# Interface edits in a minibinder against a Sphingomonas DUF768 protein

The starting design was a helical minibinder of 92 residues that laid its third and fourth helices against a DUF768 domain-containing protein from Sphingomonas. All structures and binding changes described here were computed rather than measured, and each outcome reflects how a structure prediction model rated that variant's interface.

Target sequence: MSDLAKEFLTEWSLKRDPAPISHADATVAAERWEAEAAENGITPDELHEAAGGSIADYLLRTYGTTD

Starting binder sequence: SYERIYEETIARIRAIFERNGLPEAIFEKIRPTLERWARNGASAREVLRFNMSLGKLFRAFSDSPEVRAARLEIVLEIRPFLARLEAARAHQ

Folding the sequences together gives this model.
Amino acid sequence: MSDLAKEFLTEWSLKRDPAPISHADATVAAERWEAEAAENGITPDELHEAAGGSIADYLLRTYGTTD
Amino acid sequence: SYERIYEETIARIRAIFERNGLPEAIFEKIRPTLERWARNGASAREVLRFNMSLGKLFRAFSDSPEVRAARLEIVLEIRPFLARLEAARAHQ
Repeated sequence: MSDLAKEFLTEWSLKRDPAPISHADATVAAERWEAEAAENGITPDELHEAAGGSIADYLLRTYGTTD
Repeated sequence: SYERIYEETIARIRAIFERNGLPEAIFEKIRPTLERWARNGASAREVLRFNMSLGKLFRAFSDSPEVRAARLEIVLEIRPFLARLEAARAHQ
């Protein structure tokens, strides 16, 4: 089932505009991504394991920060 | 058996549909998909994309909290279904 969480991160990353993101915006986006994952049967623990930490940090690492 | 795992899961999902007044047309997308997965397996990508397509279908039917909860119940029934199939194949 961690494979489902990894696939989720791939799909959602491809859907997002690849522009850099602020810390504040990353926090807000992370809440939305966690809610979407939960609606698809992915627990926060599974998602965080696949991301290698918090979703906010994943976003900042993946796209770069504006701040 | 694979058939028993499939039949038990479909019965639980049908009960969710009946309890929540959900449309038969959506159930008829779930039934053959799970039958195919029982016979052939499914990748994580296939499962995720199917769950997303169900979300679109359910939102088009109703955006109520009750329907959103019923959709989640269905998605959560698919997880043990896949786990039971994986376990059964590991014992072959």

Helix 3 supplied the hydrophobic centre. Its L48 nestled among target E7, F8, E11 and N40, while binder A44, V47 and M52 rested against target D3, L4 and W12, respectively. Alongside them, binder R45 and R49 formed salt bridges with target E7 and E11.

From helix 4, R71 paired with target E39 and hydrogen-bonded to N40, and binder R79 reached target M1, G41 and E46. Binder L72, V75 and L82 lay against target E39, N40 and M1, respectively. Each round edited the incumbent, the best binder up to that point.

## Round 1: R45E/L72K/R79H

R45E/L72K/R79H replaced the arginines paired with target E7 and E46, together with the leucine against target E39. Computed binding went down sharply, and the variant could not be placed reliably on the target. Putting a glutamate beside an acidic residue while giving up both salt bridges was a likely cause, although the edits were not separated.

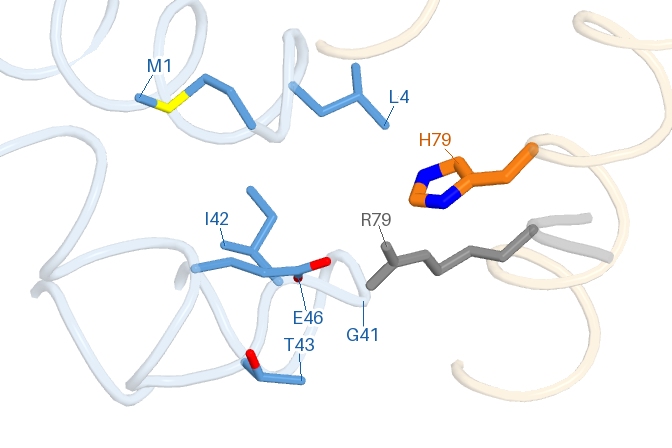
R79H near target M1, G41 and E46, with the old side chain in gray, the new one in orange and target residues in blue. Each close-up shows one of several predicted models, with close polar atoms joined by dashes; a bond that most other predictions lack is treated as absent in the text.

## Round 2: N51F

N51F changed a helix 3 asparagine that only grazed target N40. The edit was predicted to boost binding, and the variant became the incumbent. The phenylalanine lay against both L4 and N40 of the target. Its broad, nonpolar ring probably filled space that asparagine had left open, extending the hydrophobic centre around binder L48.

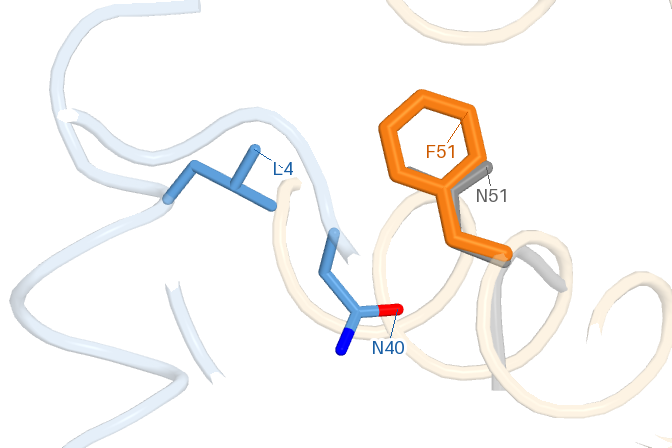
N51F beside target L4 and N40.

## Round 3: V75I

V75I slightly enlarged a valine resting on target N40. Computed binding stayed about level, so the edit was not kept. Isoleucine met the same target residue, suggesting that its extra carbon found little to do.

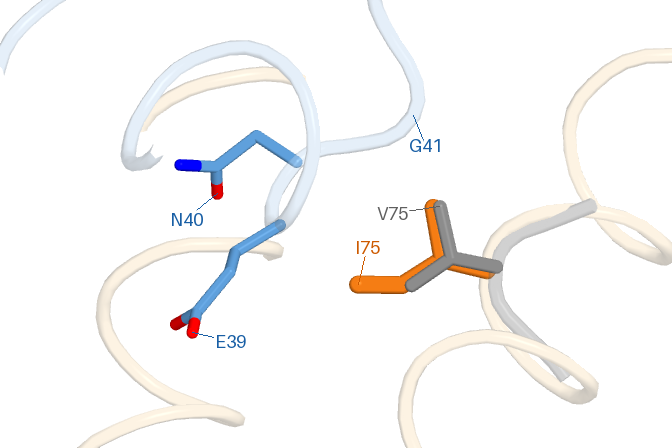
V75I with target E39, N40 and G41.

## Round 4: R71N/L82F

R71N/L82F altered the arginine bridged to target E39 and a leucine that no longer held a stable contact in the incumbent. Together they were predicted to diminish binding. Neither new side chain engaged the target, though binder A44 gained contact with target E7. Asparagine is short and uncharged, so the lost salt bridge was the simplest explanation.

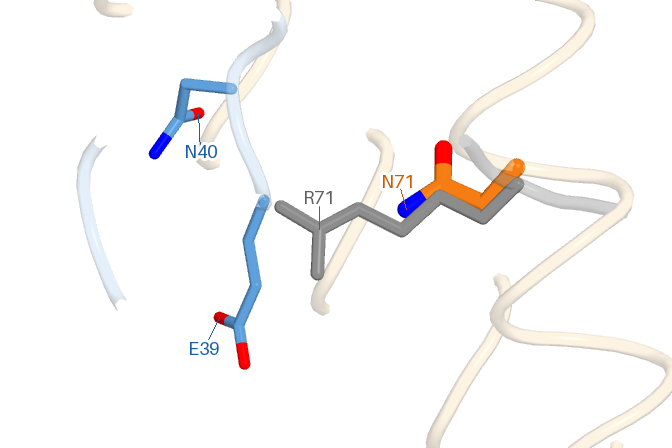
R71N near target E39 and N40.

## Round 5: R71L/R79A/E86L

R71L/R79A/E86L made three helix 4 positions nonpolar. R71 had paired with target E39, R79 had held target E46 and the G41 backbone, and E86 had lacked a lasting partner. Computed binding fell steeply, and no dependable bound arrangement emerged. Leucine and alanine side chains cannot form salt bridges, so the helix had probably lost its charged anchors.

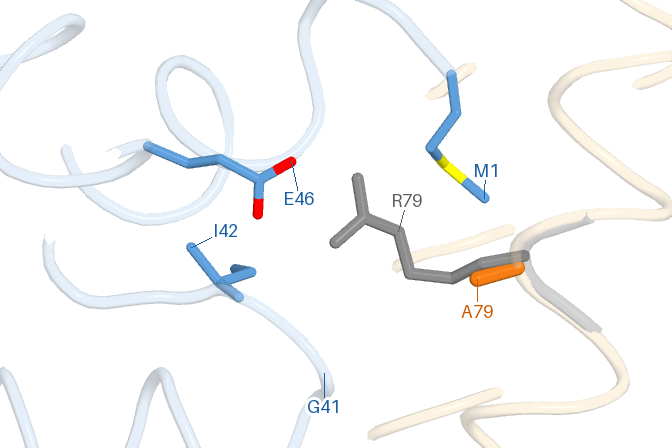
R79A, superimposed on the incumbent's pose, near target M1, G41, I42 and E46.

## Round 6: F51V/R71L/L72M

F51V/R71L/L72M exchanged the ring against target L4 and N40, the arginine paired with target E39, and a leucine skimming target A38, E39 and G41. The combination was predicted to diminish binding greatly, leaving the binder's position uncertain. It plausibly sacrificed both nonpolar packing and charge pairing.

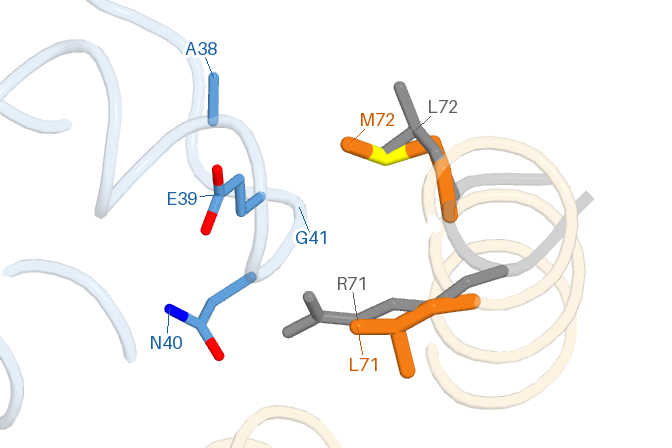
L72M and R71L beside target A38, E39, N40 and G41.

## Round 7: R45K/R71H/R79P

Three arginines changed in R45K/R71H/R79P. In the incumbent, R45 lay along target E7 and bridged to E11, R71 held target E39, and R79 held target G41 and E46. Computed binding went far down, with no trustworthy placement. Lysine retains a positive charge, but histidine is mostly neutral and proline disrupts helices, so lost charge and a distorted helix 4 may both have contributed.

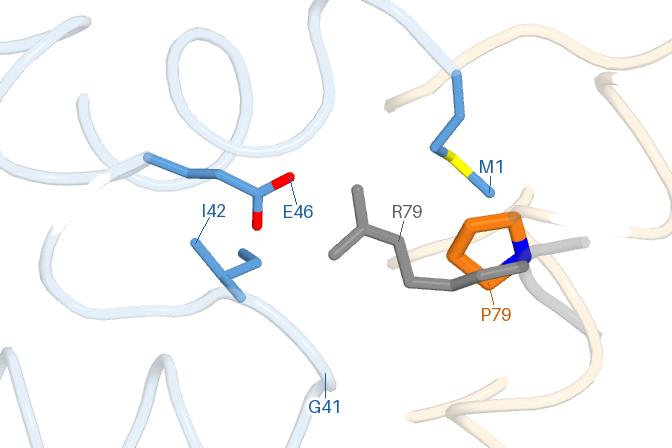
R79P, overlaid on the incumbent's pose, with target M1, G41, I42 and E46.

## Round 8: F17H/F51N

F17H/F51N changed a helix 1 phenylalanine with no stable target contact and the ring that met target L4 and N40. Computed binding went down. The restored asparagine touched target N40 and hydrogen-bonded to its backbone, but no longer reached L4. That polar bond apparently did not replace the ring's packing, though F17H may also have mattered.

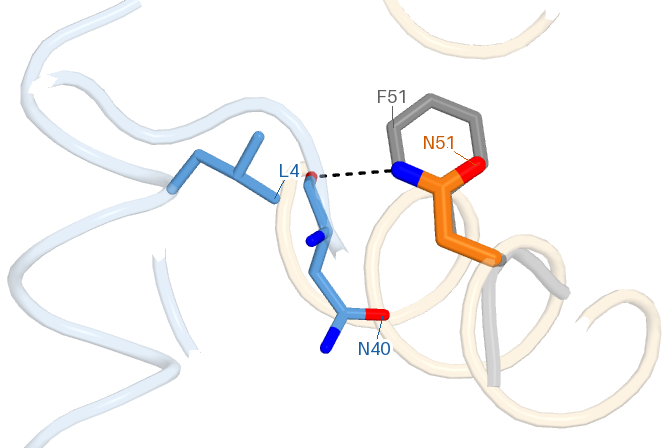
F51N with target L4 and N40.

## Round 9: A44G/L48Y/L72Q

A44G/L48Y/L72Q edited the alanine on target D3, the central leucine surrounded by target L4, E7, F8, E11 and N40, and the lightly engaged binder L72. A large drop in computed binding followed, and the complex could not be modelled with confidence. Tyrosine may have been too bulky for the leucine's site, while glycine may have loosened helix 3.

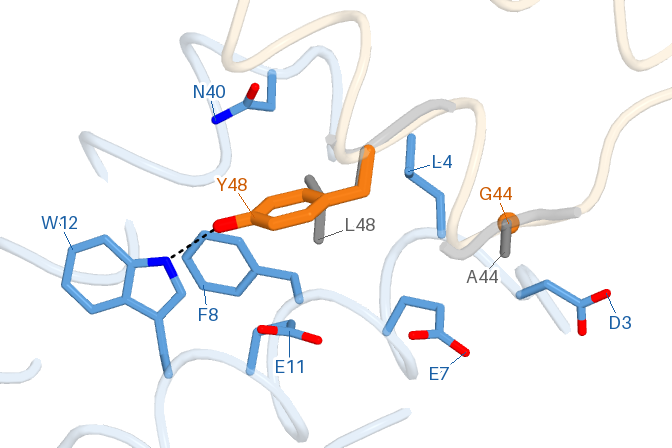
L48Y and A44G among target D3, L4, E7, F8, E11, W12 and N40.

## Round 10: F51N/L57D

F51N/L57D removed the ring from target L4 and N40 and put a charge in place of a leucine outside the interface. This pair was predicted to diminish binding. Binder N51 only brushed target N40, and D57 found no partner on the target, again pointing to the missing ring.

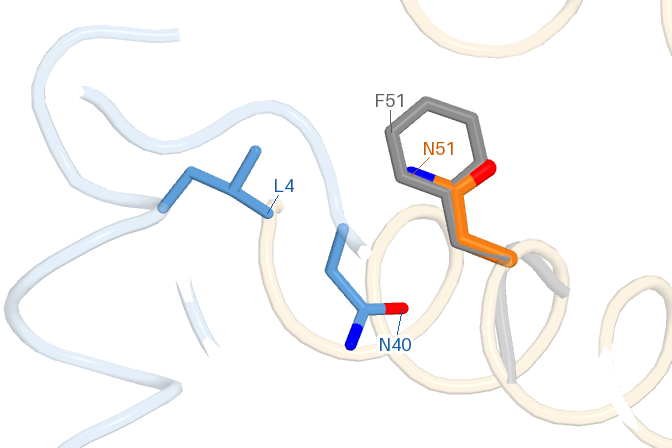
The F51N edit next to target L4 and N40.

## Round 11: F51N/F81Y

F51N/F81Y combined the same reversion at target L4 and N40 with an added hydroxyl on binder F81, which had no persistent target contact. Computed binding declined. Y81 remained unengaged, while the asparagine met target N40 and bonded to its backbone. Three losses with different companion edits made F51N the probable common cause.

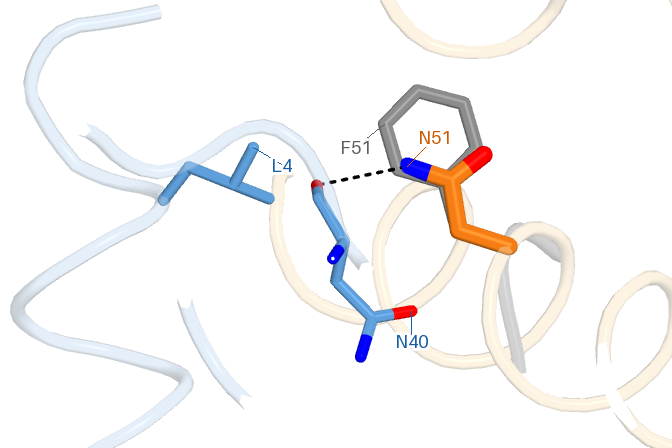
Target L4 and N40 around the F51N edit.

## Round 12: E8R/A15R/G55Q

E8R/A15R/G55Q changed two helix 1 residues and a helix 3 glycine, none in sustained contact with the target. Computed binding went down markedly. The new arginines made no stable target contacts, and Q55 only skimmed target E36, E39 and N40. Binder R68 gained a salt bridge to target E39, and binder R71 a hydrogen bond to its backbone. These contacts did not explain the loss.

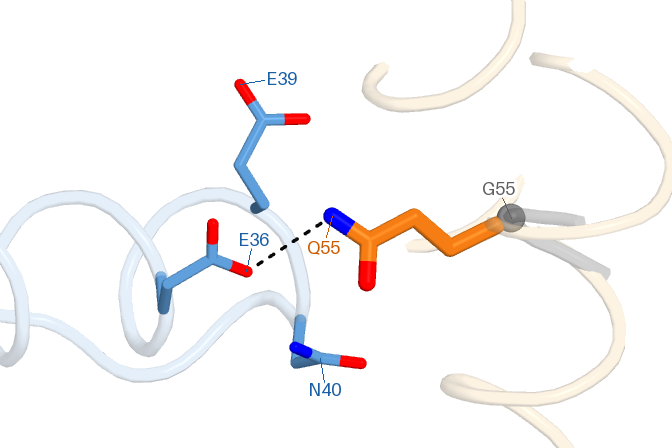
G55Q near target E36, E39 and N40.

## Round 13: R45L/F51M/E86L

R45L/F51M/E86L replaced the arginine at target E7 and E11, the ring at target L4 and N40, and an unengaged glutamate. The prediction was for greatly diminished binding. L45 lay against both target glutamates but could not pair with their charges. M51 made only glancing contact with target N40, which binder L48 no longer met. The interface seemed to have lost both a salt bridge and some central packing.

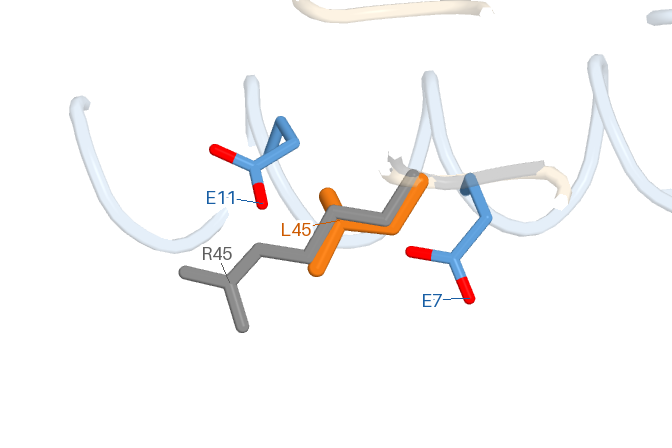
R45L beside target E7 and E11.

## Round 14: F51R/P80A/F81L

F51R/P80A/F81L swapped the ring against target L4 and N40 for arginine and altered two helix 4 residues without regular target partners. Computed binding dropped heavily, and no reliable complex was obtained. A charged group was probably ill suited to the nonpolar surface of target L4, though the other edits could have disturbed the binder's fold.

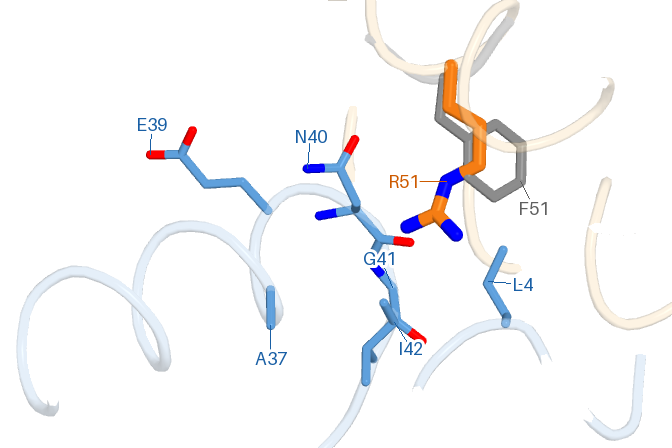
F51R, placed on the incumbent's pose, near target L4, E39 and N40.

## Round 15: G55N/V75I/P80A

G55N/V75I/P80A changed the valine on target N40, plus a glycine and a proline that had no stable target contacts. Computed binding went up, and all three edits entered the incumbent. N55 hydrogen-bonded to target N40 and the E39 backbone, and binder R59 gained a salt bridge to target E39. I75 lightly touched target E39, N40 and G41, while A80 stayed unengaged.

Because V75I alone had made little difference, the new polar contacts were a likelier source of the gain. Replacing proline may also have steadied helix 4.

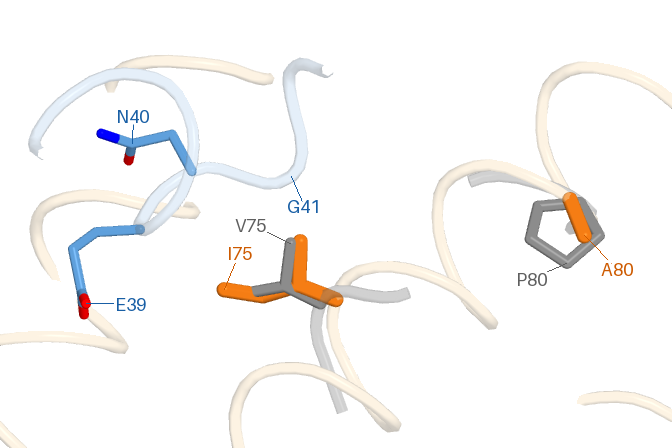
V75I and P80A with target E39, N40 and G41.

## Round 16: R45H/N55H/L72S

R45H/N55H/L72S edited the arginine now paired with target E7, the asparagine bonded to target E39 and N40, and a leucine grazing target A38 and G41. These edits were predicted to diminish binding substantially. H45 hydrogen-bonded to target E7 and E11, H55 leaned on target E39 without the earlier hydrogen bonds, and S72 fell out of contact. Binder R59 also lost its bridge to target E39. Weaker charge pairing along the acidic surface was a plausible cause.

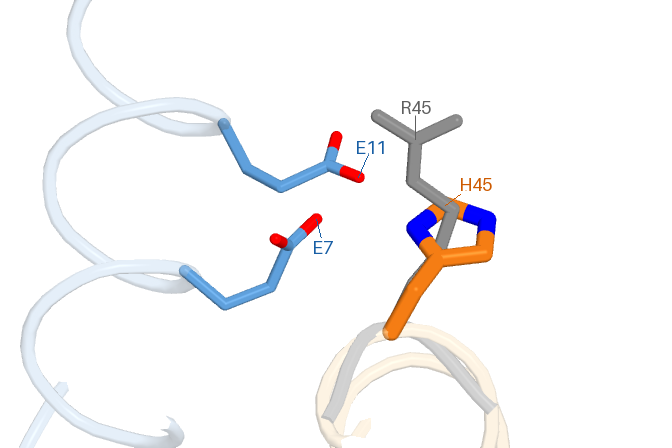
R45H next to target E7 and E11.

## Round 17: N55R/L76H

N55R/L76H replaced the asparagine bonded to target E39 and N40 and a leucine resting on target G41. The pair was predicted to boost binding, and both edits were carried forward. R55 lay along target E39 and formed salt bridges with both E36 and E39, whereas H76 kept no stable contact. Binder R59 released target E39, and binder R71 gained a hydrogen bond to that residue's backbone. Arginine's ability to span two carboxylates probably drove the gain, although N55R was not tested alone.

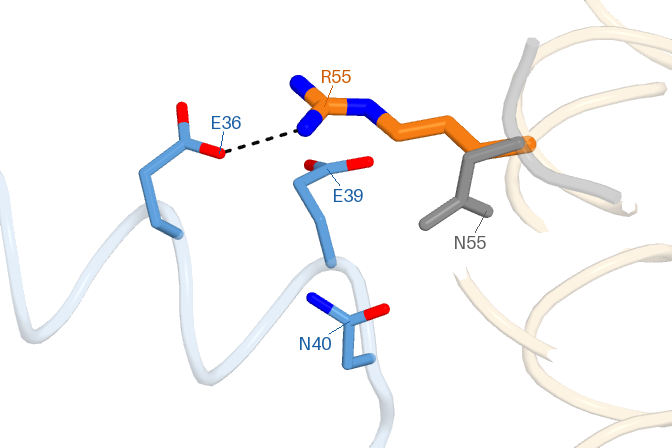
N55R with target E36, E39 and N40.

## Round 18: R55K/R71I

R55K/R71I changed the arginine spanning target E36 and E39 and the one holding the side chain and backbone of target E39. Computed binding went down sharply. K55 kept a bridge to target E39 and hydrogen-bonded to N40, but missed E36, and I71 had no lasting partner. Target N40 gained packing from binder I75 and lost it from F51. Preserving one positive charge apparently could not substitute for the two arginines' network.

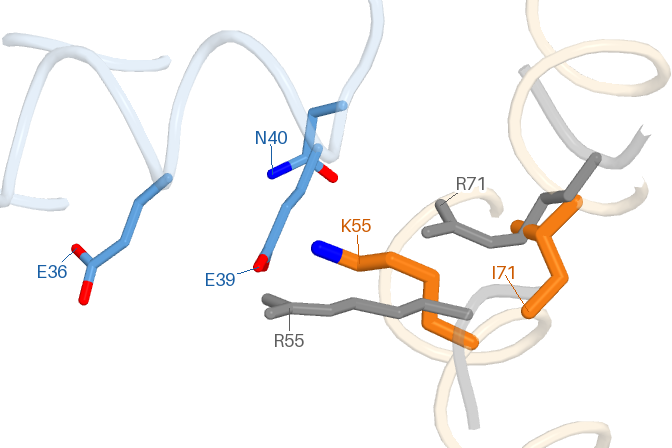
R55K and R71I near target E36, E39 and N40.

## The final design and what the target favors

The best design came from round 17 and carried N51F/G55R/V75I/L76H/P80A relative to the start. Its computed binding was far above that of the starting design, and its interface was predicted with confidence.

Final binder sequence: SYERIYEETIARIRAIFERNGLPEAIFEKIRPTLERWARNGASAREVLRFFMSLRKLFRAFSDSPEVRAARLEIIHEIRAFLARLEAARAHQ

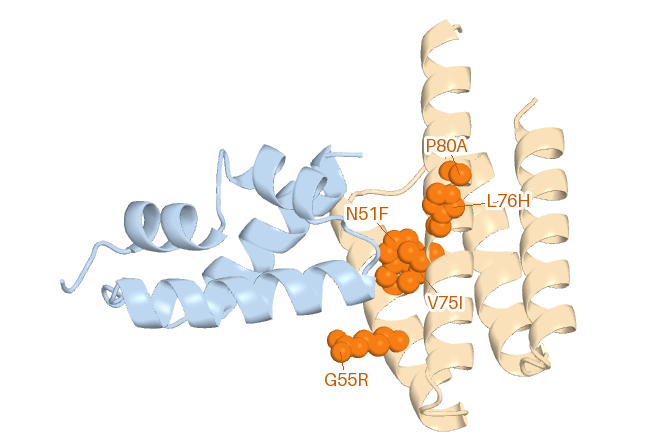
The final complex, with the target in pale blue, the binder in pale orange and side chains that differ from the start as orange spheres.

The predictions favored a hydrophobic centre bordered by arginines. On the binder, A44, V47, L48 and F51 covered the target's first helix, with the last two also reaching target N40. Phenylalanine at position 51 had the clearest support, since it raised computed binding on its own and every variant replacing it fared worse. Leucine at 48 appeared worth keeping, though it was changed only alongside other residues.

Around that centre, the predictions favored long, positively charged side chains facing the target's glutamates: binder R45 beside E7, R49 at E11, R55 across E36 and E39, R68 and R71 at E39, and R79 at E46. Every variant that replaced R45, R71 or R79 lowered computed binding, although always in combination with other edits. Binder I75, H76 and A80 were retained without evidence of individual benefit.

The predictions argued against smaller, polar or charged residues at binder position 51 and against neutral or acidic replacements for the anchoring arginines. More tentatively, they disfavored extra bulk at position 48 and proline within helix 4.